This site poses a problem of mixed chemistry. One part is a strand surface with exposed aromatic and greasy side chains, which reward close, water-excluding contact. Scattered among them are acids and bases that penalize a partner with the wrong charge. Beside the strands run glycine-containing loops, whose exposed backbone offers hydrogen bonds to a partner that can reach them. A binder has to satisfy all three at once.

The target was an RHS repeat domain-containing protein from Enterobacteriaceae, and the binder was an 88-residue minibinder. Structures and verdicts alike were computed: each binding call rested on interface scores from predicted models, not on a measurement.

Target sequence: ELRREYDELGRLIQETAPDGDITRYRYDNPHSDLPCATEDATDSRKTMTWSRYGQLLSFTDCSGYVTRYDHDRFGQMTAVHREEG
Starting binder: GRVFERLMAATNVINNVQQQMRHMPPDLPLQVQIMAIRHWMKLVRYNIRILSAAEDSPEVRTVRRRLERVLRRLQRRLARVERRLRAQ

A model of the two together, with the target as the first chain:
């Protein structure tokens, strides 16, 4: 059975899969319920940043590839950049 | 005016949410996708509430209906991502 743990702000911080694998969610902004990082059972780490409107601005996969998303002043995505971090 | 500013803000939300759904990285963890979709649903619902309280006009009704369609698309996507997470 999937088990979930939450912080004092009600944000998901840990999931334990039925097989015992743990995924952790980290947050760096107390005013946001969107995570800045995930860590899975293999200690594989992914990181992400979000605008204050919930737009994904960057994502770093577990291999270190960074994807950045440029937006115009109306929030439309104008470019996607992928490079090794 | 105030109504014009609210219509512009709601239209920006519609466009932003649709772009985020279209370009979400495939290896973003499914639970993070769920968190993002729920965040966008809150933002869309807020804008529906703002426009529902605004002076009635064809422009307000049109943008409100667009927000409602985006909300339904988000709900369907949430259900699909939740099913994929359970299947893991």
């Amino acid at each position: 059975e999937l088990r979930r743990e939450y912080d004092e702000l009600g944000r998901l911080i840990q999931e334990t899969a039925p097989d015992g694998d743990i995924t952790r969610y980290r947050y760096d902004n107390p005013h946001s319920d969107l995570p800045c990082a995930t860590e899975d059972a293999t200690d594989s780490r992914k990181t992400m940043t979000w605008s204050r409107y919930g737009q994904l601005l960057s994502f770093t996969d577990c291999s270190g590839y960074v994807t950045r998303y440029d937006h115009d002043r109306f929030g439309q995505m104008t470019a996607v950049h992928r490079e090794e971090g | 005016g105030r109504v014009f500013e609210r219509l512009m803000a709601a239209t920006n939300v519609i466009n932003n949410v649709q772009q985020q759904m279209r370009h979400m990285p495939p290896d973003l963890p499914l639970q993070v996708q769920i968190m993002a979709i729920r965040h966008w649903m809150k933002l869309v619902r807020y804008n529906i509430r703002i426009l529902s309280a605004a002076e009635d006009s064809p422009e307000v009704r049109t943008v409100r209906r667009r927000l409602e369609r985006v909300l339904r698309r988000l709900q369907r996507r949430l259900a699909r991502v939740e099913r994929r997470l359970r299947a893991q």

In the starting model, the binder used two helices and the loop between them. Helix 1 lay along the target's Phe74 to Met77 loop, with binder Gln20 reaching target Gln55, Leu56 and His71. The connecting loop, from Pro25 to Pro29, covered target Phe59, Met48, Thr38 and Lys46. Helix 2 crossed target Leu12, Tyr25, Pro35 and Trp50, and its Lys42 formed a salt bridge with target Asp33. This design was the first reference.

The first trial paired A36L with K42R, both on helix 2. Ala36 had packed on target Trp50, and Lys42 had held the salt bridge to Asp33. Mutation: A36L with K42R; predicted binding call: unchanged relative to the reference, which stayed in place. Leu36 still packed on Trp50 and Arg42 kept the salt bridge. The likely reason is that each swap preserved the character of its side chain, greasy in one case and positive in the other.

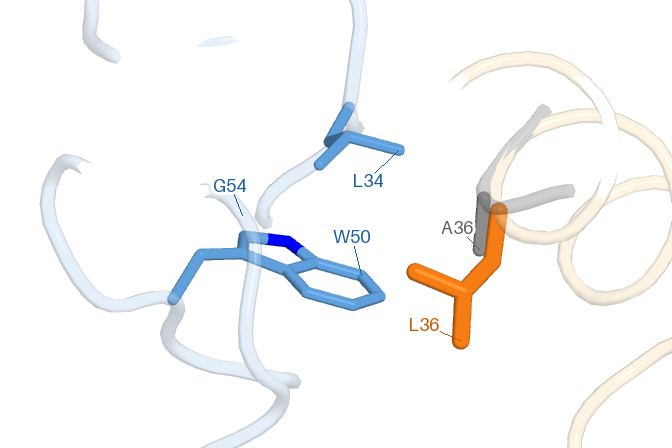
A36L with target Leu34, Trp50 and Gly54; the old side chain is gray, the new one orange and the target's residues blue. Throughout, dashed lines are the polar contacts of just the one model drawn; the description keeps to bonds found in a majority of the models.

Next came Q19N on helix 1, where Gln19 had packed on target Met77. On the matter of Q19N, predicted binding was unaffected, and the reference was kept. Asn19 touched Gln76 as well as Met77 and hydrogen-bonded to the backbone of Gly75. The added contacts brought no predicted gain, and they don't explain why.

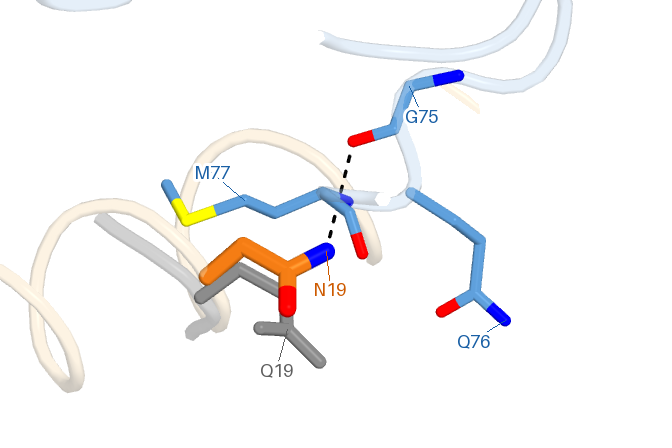
Q19N with target Gly75, Gln76 and Met77.

The third trial joined Q19M to L28I. Gln19 had packed on Met77, while Leu28, in the connecting loop, had packed on target Met48 and Phe59. If Q19M and L28I were tested together, they should come out behind the reference, so neither was carried forward. Met19 still met Met77, but Ile28 left Met48 and touched Trp50, Leu56 and Phe59. The branched side chain may have fitted this pocket less well, though the pairing leaves the blame unassigned.

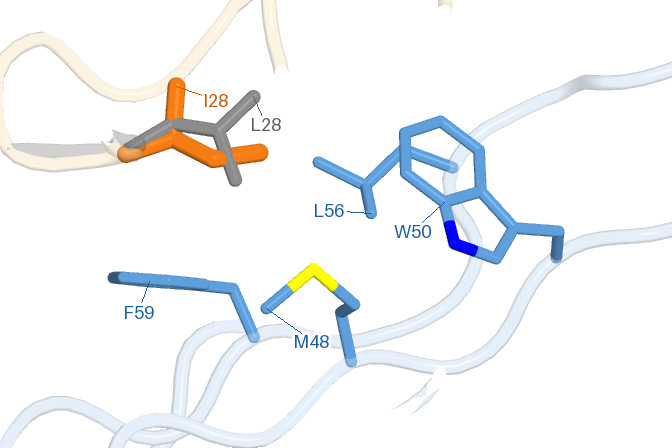
L28I with target Met48, Trp50, Leu56 and Phe59.

N12F followed, near the start of helix 1, where Asn12 had packed only on target Phe74. Mutation: N12F; predicted binding call: improved relative to the reference. Phe12 became part of the new reference. It packed on Tyr53, Arg73, Phe74 and Gly75, and nearby Asn15 and Asn16 gained hydrogen bonds to the backbone of Phe74 and Tyr53. A large aromatic ring probably suited this partly aromatic patch better than a small amide.

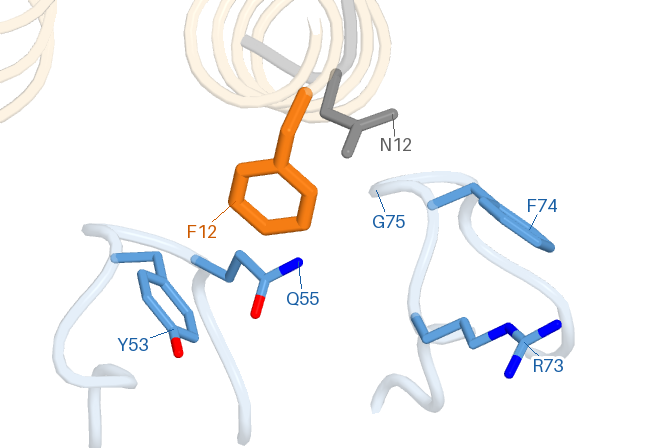
N12F with target Tyr53, Gln55, Arg73, Phe74 and Gly75.

H23I changed the far end of helix 1, where His23 had packed on Met77. On the matter of H23I, predicted binding suffered, and His23 was retained. Ile23 kept Met77 and added Tyr69, so the contact list doesn't account for the loss. One possibility is that a purely greasy side chain was less at home there than a polar aromatic one.

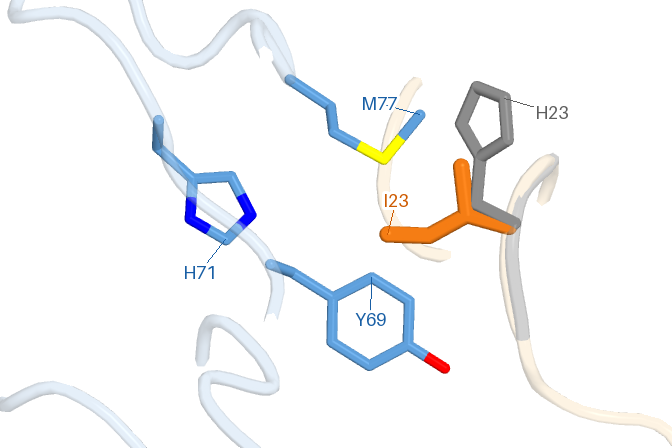
H23I with target Tyr69, His71 and Met77.

M35W enlarged a helix 2 side chain that had packed on target Leu12, Tyr25 and Pro35. If M35W were tested, it should come out level with the reference, which was left unchanged. Trp35 touched the same three residues, but neighbors paid for it: Gln31 lost Leu12, His39 lost Leu34 and Lys42 lost its salt bridge to Asp33. The extra bulk may have offset its own benefit by disturbing them.

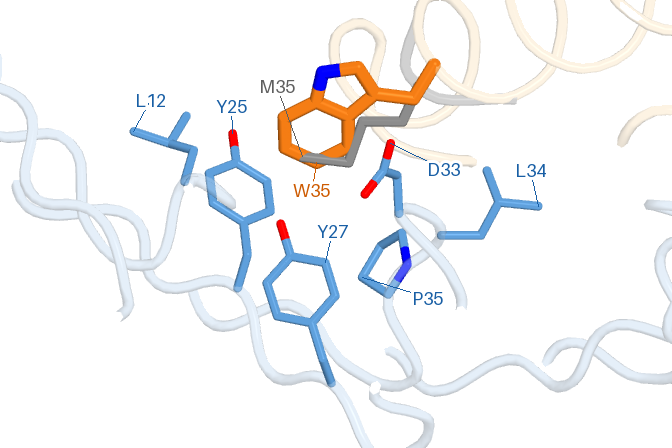
M35W with target Leu12, Tyr25, Tyr27, Asp33, Leu34 and Pro35.

The next trial combined D27E and L28R in the loop. Asp27 had made a backbone hydrogen bond to target Lys46 and packed on Phe59, with the like charge of Asp61 nearby; Leu28 had packed on Phe59. Mutation: D27E with L28R; predicted binding call: far weaker relative to the reference, which stood. The model settled on no trustworthy placement, so no new contacts can be read. Putting a charged arginine where leucine had met an aromatic ring is a plausible cause, but this trial alone can't separate the two changes.

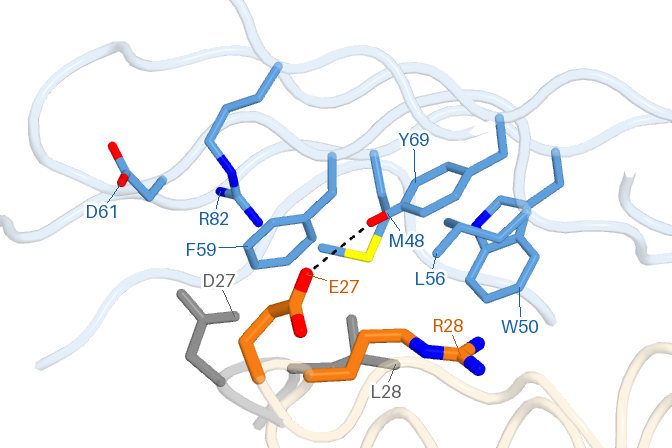
D27E and L28R with target Met48, Trp50, Leu56, Phe59, Asp61, Tyr69 and Arg82.

F12Q returned to position 12, where Phe12 now packed on Tyr53, Arg73, Phe74 and Gly75. On the matter of F12Q, predicted binding suffered, and Phe12 stayed. Gln12 packed on Phe74 and hydrogen-bonded to the backbone of Arg73, while Asn15 and Asn16 lost their backbone hydrogen bonds. One new polar contact apparently didn't replace the broad aromatic surface.

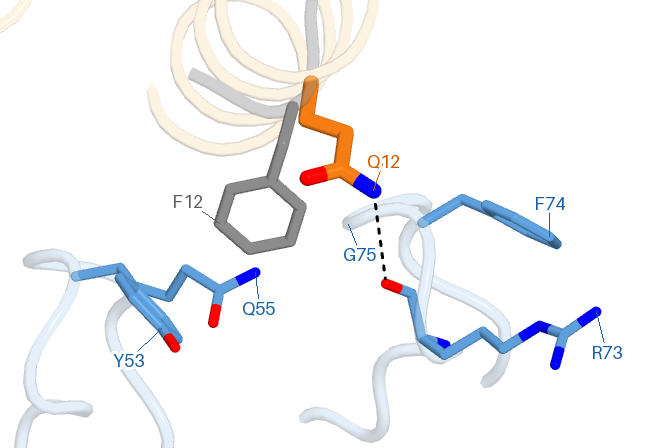
F12Q with target Tyr53, Gln55, Arg73, Phe74 and Gly75.

P26L altered a loop residue that had no steady contact with the target. If P26L were tested, it should come out level with the reference, which was not replaced. Leu26 found no steady contact either, which probably explains the flat result.

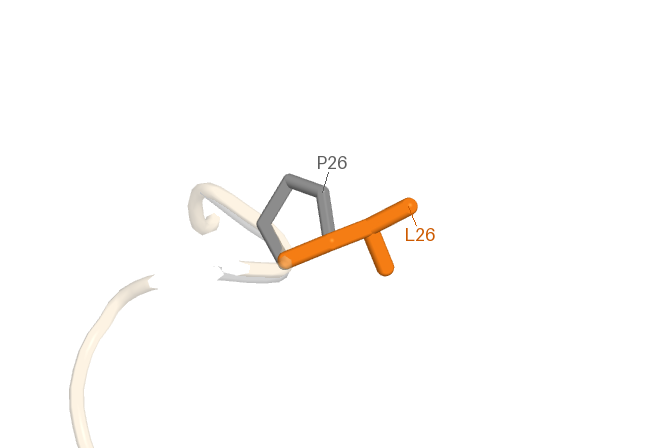
P26L, with no target residue close enough to be drawn.

D27E was then tried alone. Asp27 had the contacts described earlier: the backbone hydrogen bond to Lys46, packing on Phe59, and Asp61 close by. Mutation: D27E; predicted binding call: unchanged relative to the reference, which kept Asp27. Glu27 still packed on Phe59, but the hydrogen bond to Lys46 was gone. Both residues are acidic, which may be why the swap was tolerated. The result also makes L28R the likelier source of the earlier collapse, unless the two interacted.

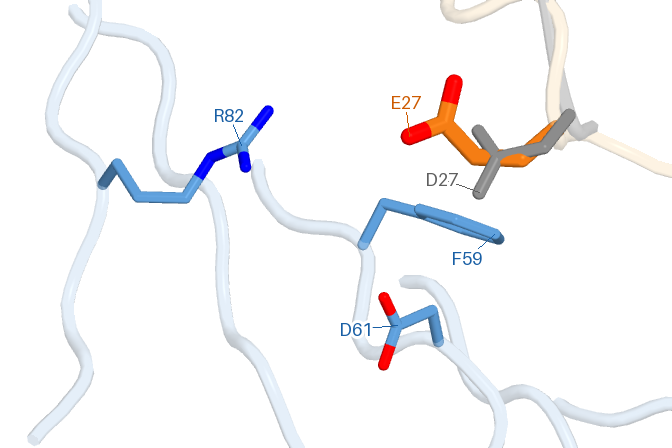
D27E with target Phe59, Asp61 and Arg82.

M35I put a shorter, branched side chain where Met35 had packed on Leu12, Tyr25 and Pro35. On the matter of M35I, predicted binding was unaffected, and Met35 remained. Ile35 packed on Leu34 and Pro35, giving up Leu12 and Tyr25. Methionine, tryptophan and isoleucine are all greasy, and that shared character may matter more here than exact shape.

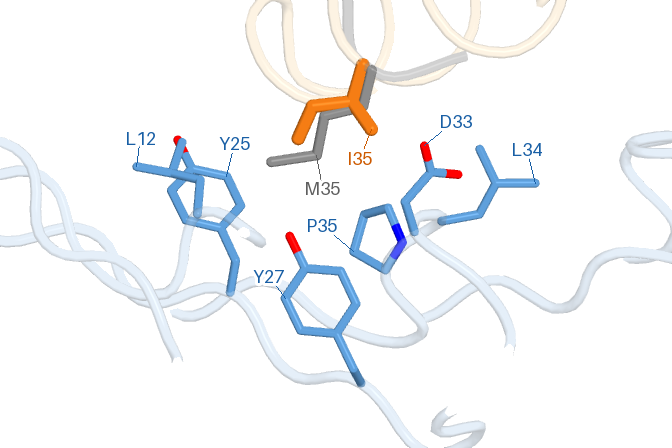
M35I with target Leu12, Tyr25, Tyr27, Asp33, Leu34 and Pro35.

N15D changed a helix 1 residue that had hydrogen-bonded to the backbone of Phe74 and packed on Gly75 and Gln76. If N15D were tested, it should come out behind the reference, and Asn15 was kept. Asp15 made only faint contact with the same three residues. Replacing a neutral amide with a negative charge probably spoiled the fit to this loop.

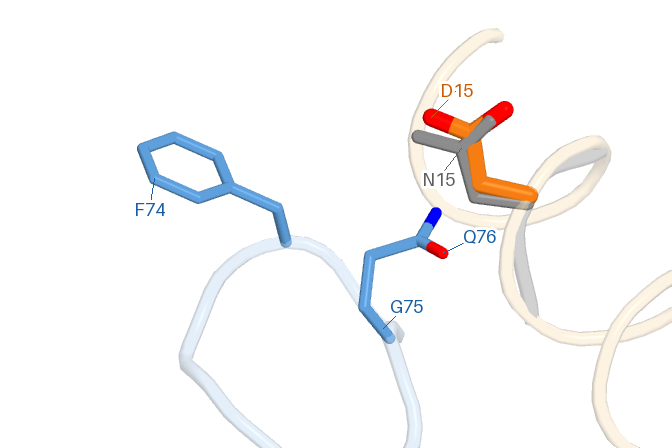
N15D with target Phe74, Gly75 and Gln76.

Q20M and H23R were introduced together on helix 1. Gln20 had packed on Gln55 and hydrogen-bonded to His71 and the backbone of Leu56; His23 had packed on Met77. Mutation: Q20M with H23R; predicted binding call: weakened relative to the reference, which held. Met20 touched only Leu56, Arg23 still packed on Met77, and Asn16 lost a hydrogen bond to Gln55. Methionine can't replace the amide's hydrogen bonds, a likely part of the cost, but the share due to H23R is unknown.

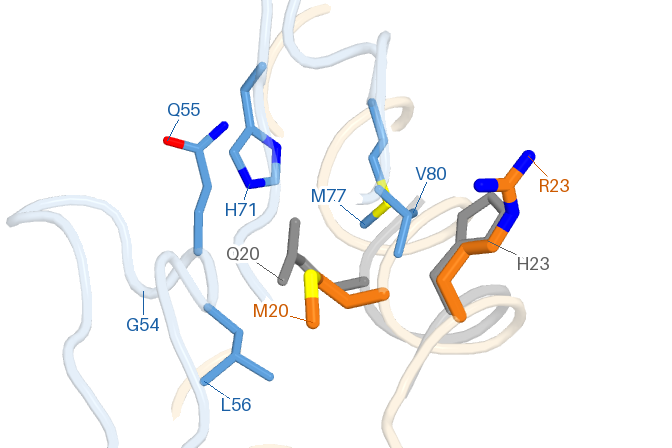
Q20M and H23R with target Gly54, Gln55, Leu56, His71, Met77 and Val80.

P29Y altered the end of the connecting loop, where Pro29 had packed on target Thr38 and Lys46. On the matter of P29Y, predicted binding suffered, and Pro29 stayed. Tyr29 swung to Thr23 and left both earlier partners. The bulkier ring probably didn't fit the space that proline had filled.

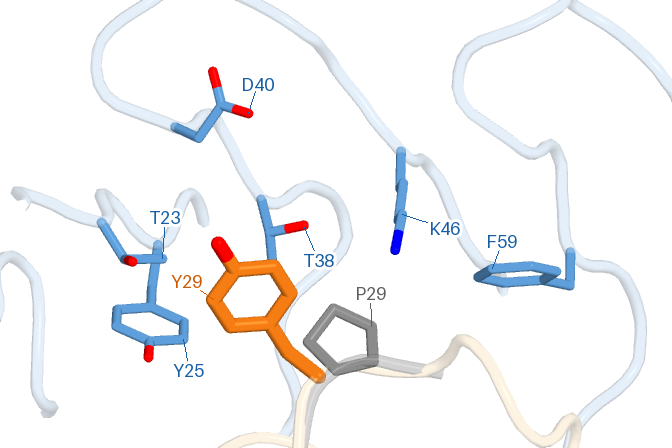
P29Y with target Thr23, Tyr25, Thr38, Asp40, Lys46 and Phe59.

Q19L and P29A came as a pair. Gln19 now hydrogen-bonded to Gln76 and packed on it and Met77; Pro29 packed on Thr38 and Lys46. If Q19L and P29A were tested together, they should come out far behind the reference, which was retained. Leu19 kept only Met77, Ala29 had no steady contact, and the whole binder shifted, with Phe12 losing Tyr53 and Arg73. Smaller Ala29 may have left the loop poorly anchored, but the pair can't be untangled.

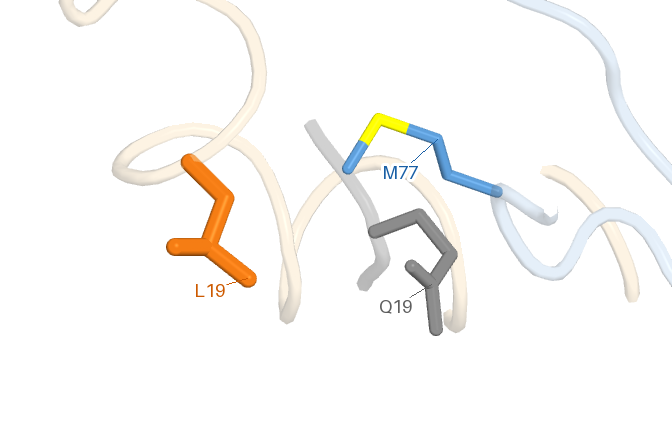
Q19L with target Met77, the old binder laid onto the new pose.

Q19K was joined to P29Y, at positions with the same reference contacts as in the previous trial. Mutation: Q19K with P29Y; predicted binding call: far weaker relative to the reference, which was not altered. Lys19 packed only on Gln76, Tyr29 met Thr23 and Thr38, and Asn15 and Asn16 lost backbone hydrogen bonds. P29Y alone had cost less, so Q19K probably added harm, perhaps because its charge gained no partner.

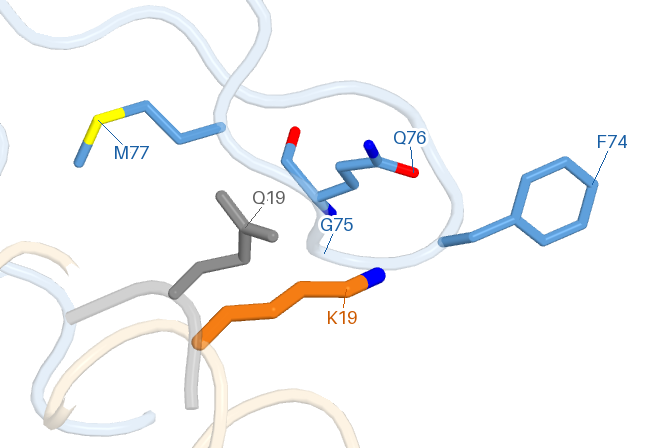
Q19K with target Phe74, Gly75, Gln76 and Met77.

Q31R and W40H changed helix 2 together. Gln31 had packed on Leu12 and Tyr25, and Trp40 had hydrogen-bonded to the backbone of Gly54. On the matter of Q31R with W40H, predicted binding improved, and both entered the new reference. Arg31 kept its packing and formed a salt bridge with target Glu15, despite the like charge of Arg4 nearby. His40 kept its hydrogen bond and packed on Gly54, His39 also gained contacts with Gly54, and Leu43 reached Tyr53. The new charge pairing probably helped, but the gain belongs to the pair.

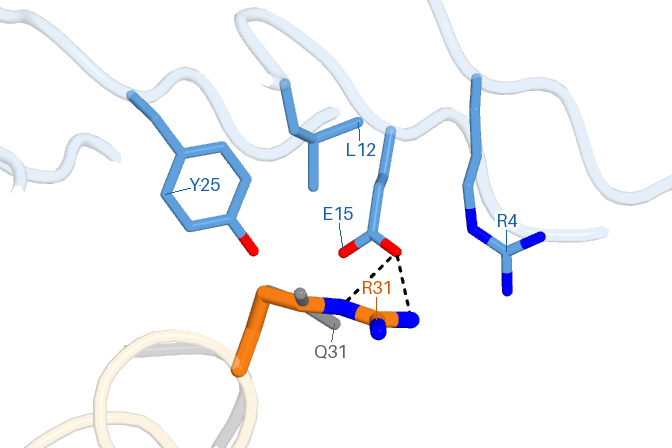
Q31R with target Arg4, Leu12, Glu15 and Tyr25.

H39F and H40Q then changed neighboring helix 2 residues. His39 had hydrogen-bonded to Asp33 and the backbone of Gly54 and packed on Leu34 and Gly54; His40 had hydrogen-bonded to and packed on Gly54. If H39F and H40Q were tested together, they should come out level with the reference, which kept both histidines. Phe39 packed on Leu34, Tyr53 and Gly54, while Gln40 hydrogen-bonded to the backbone of Tyr53 and Gly54. New packing may have balanced the lost polar contacts.

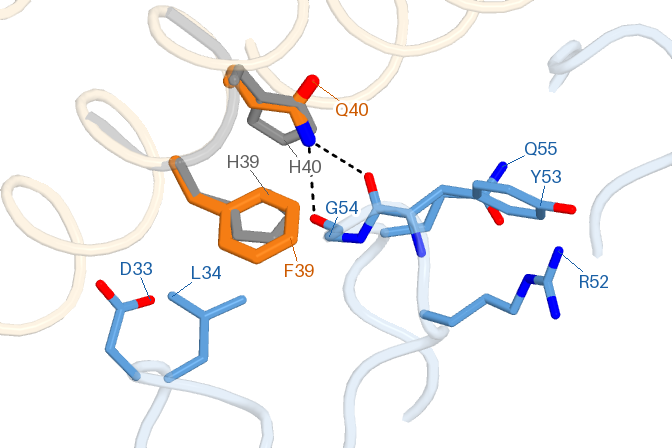
H39F and H40Q with target Asp33, Leu34, Arg52, Tyr53, Gly54 and Gln55.

The best design overall therefore carried N12F, Q31R and W40H, and was predicted to bind far better than the start.

Final binder: GRVFERLMAATFVINNVQQQMRHMPPDLPLRVQIMAIRHHMKLVRYNIRILSAAEDSPEVRTVRRRLERVLRRLQRRLARVERRLRAQ

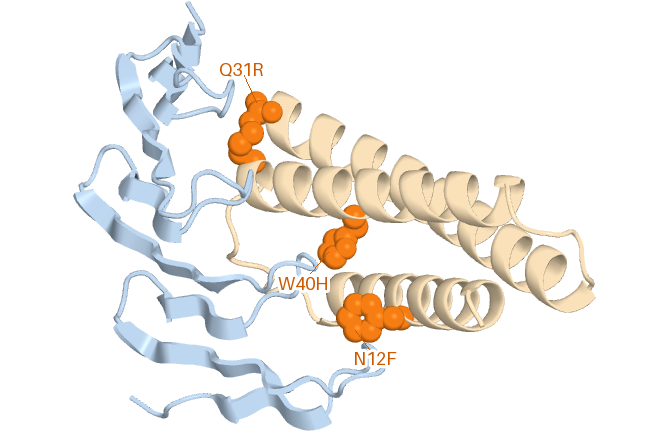
The whole final complex, target pale blue and binder pale orange, with the side chains that differ from the start as orange spheres.

For this target, the predictions favor a large aromatic at binder position 12, against Tyr53 and Phe74; both trials there agreed. They favor a neutral amide at 15, facing the Phe74 to Gln76 loop, and histidine at 23 over isoleucine. Gln20 appears worth keeping for its hydrogen bonds, though its only replacement came with a second change. Pro29 is favored over tyrosine, and probably over alanine. Leu28 seems to need a greasy side chain, with arginine the suspect in a severe loss. On helix 2, Arg31 opposite Glu15 and His40 beside Gly54 are favored as a pair, their separate shares unknown.

Other positions gave more room. Position 35 accepted several greasy side chains, 27 accepted either acid, and leucine at 36 and arginine at 42 were tolerated together. Position 19 accepted asparagine, but methionine, leucine and lysine there all appeared in losing pairs. The things to avoid are a negative charge at 15, bulk at 29, and the loss of polar groups that reach the loop backbone. A longer contact list is no guarantee either: Q19N and H23I both added contacts without any predicted gain.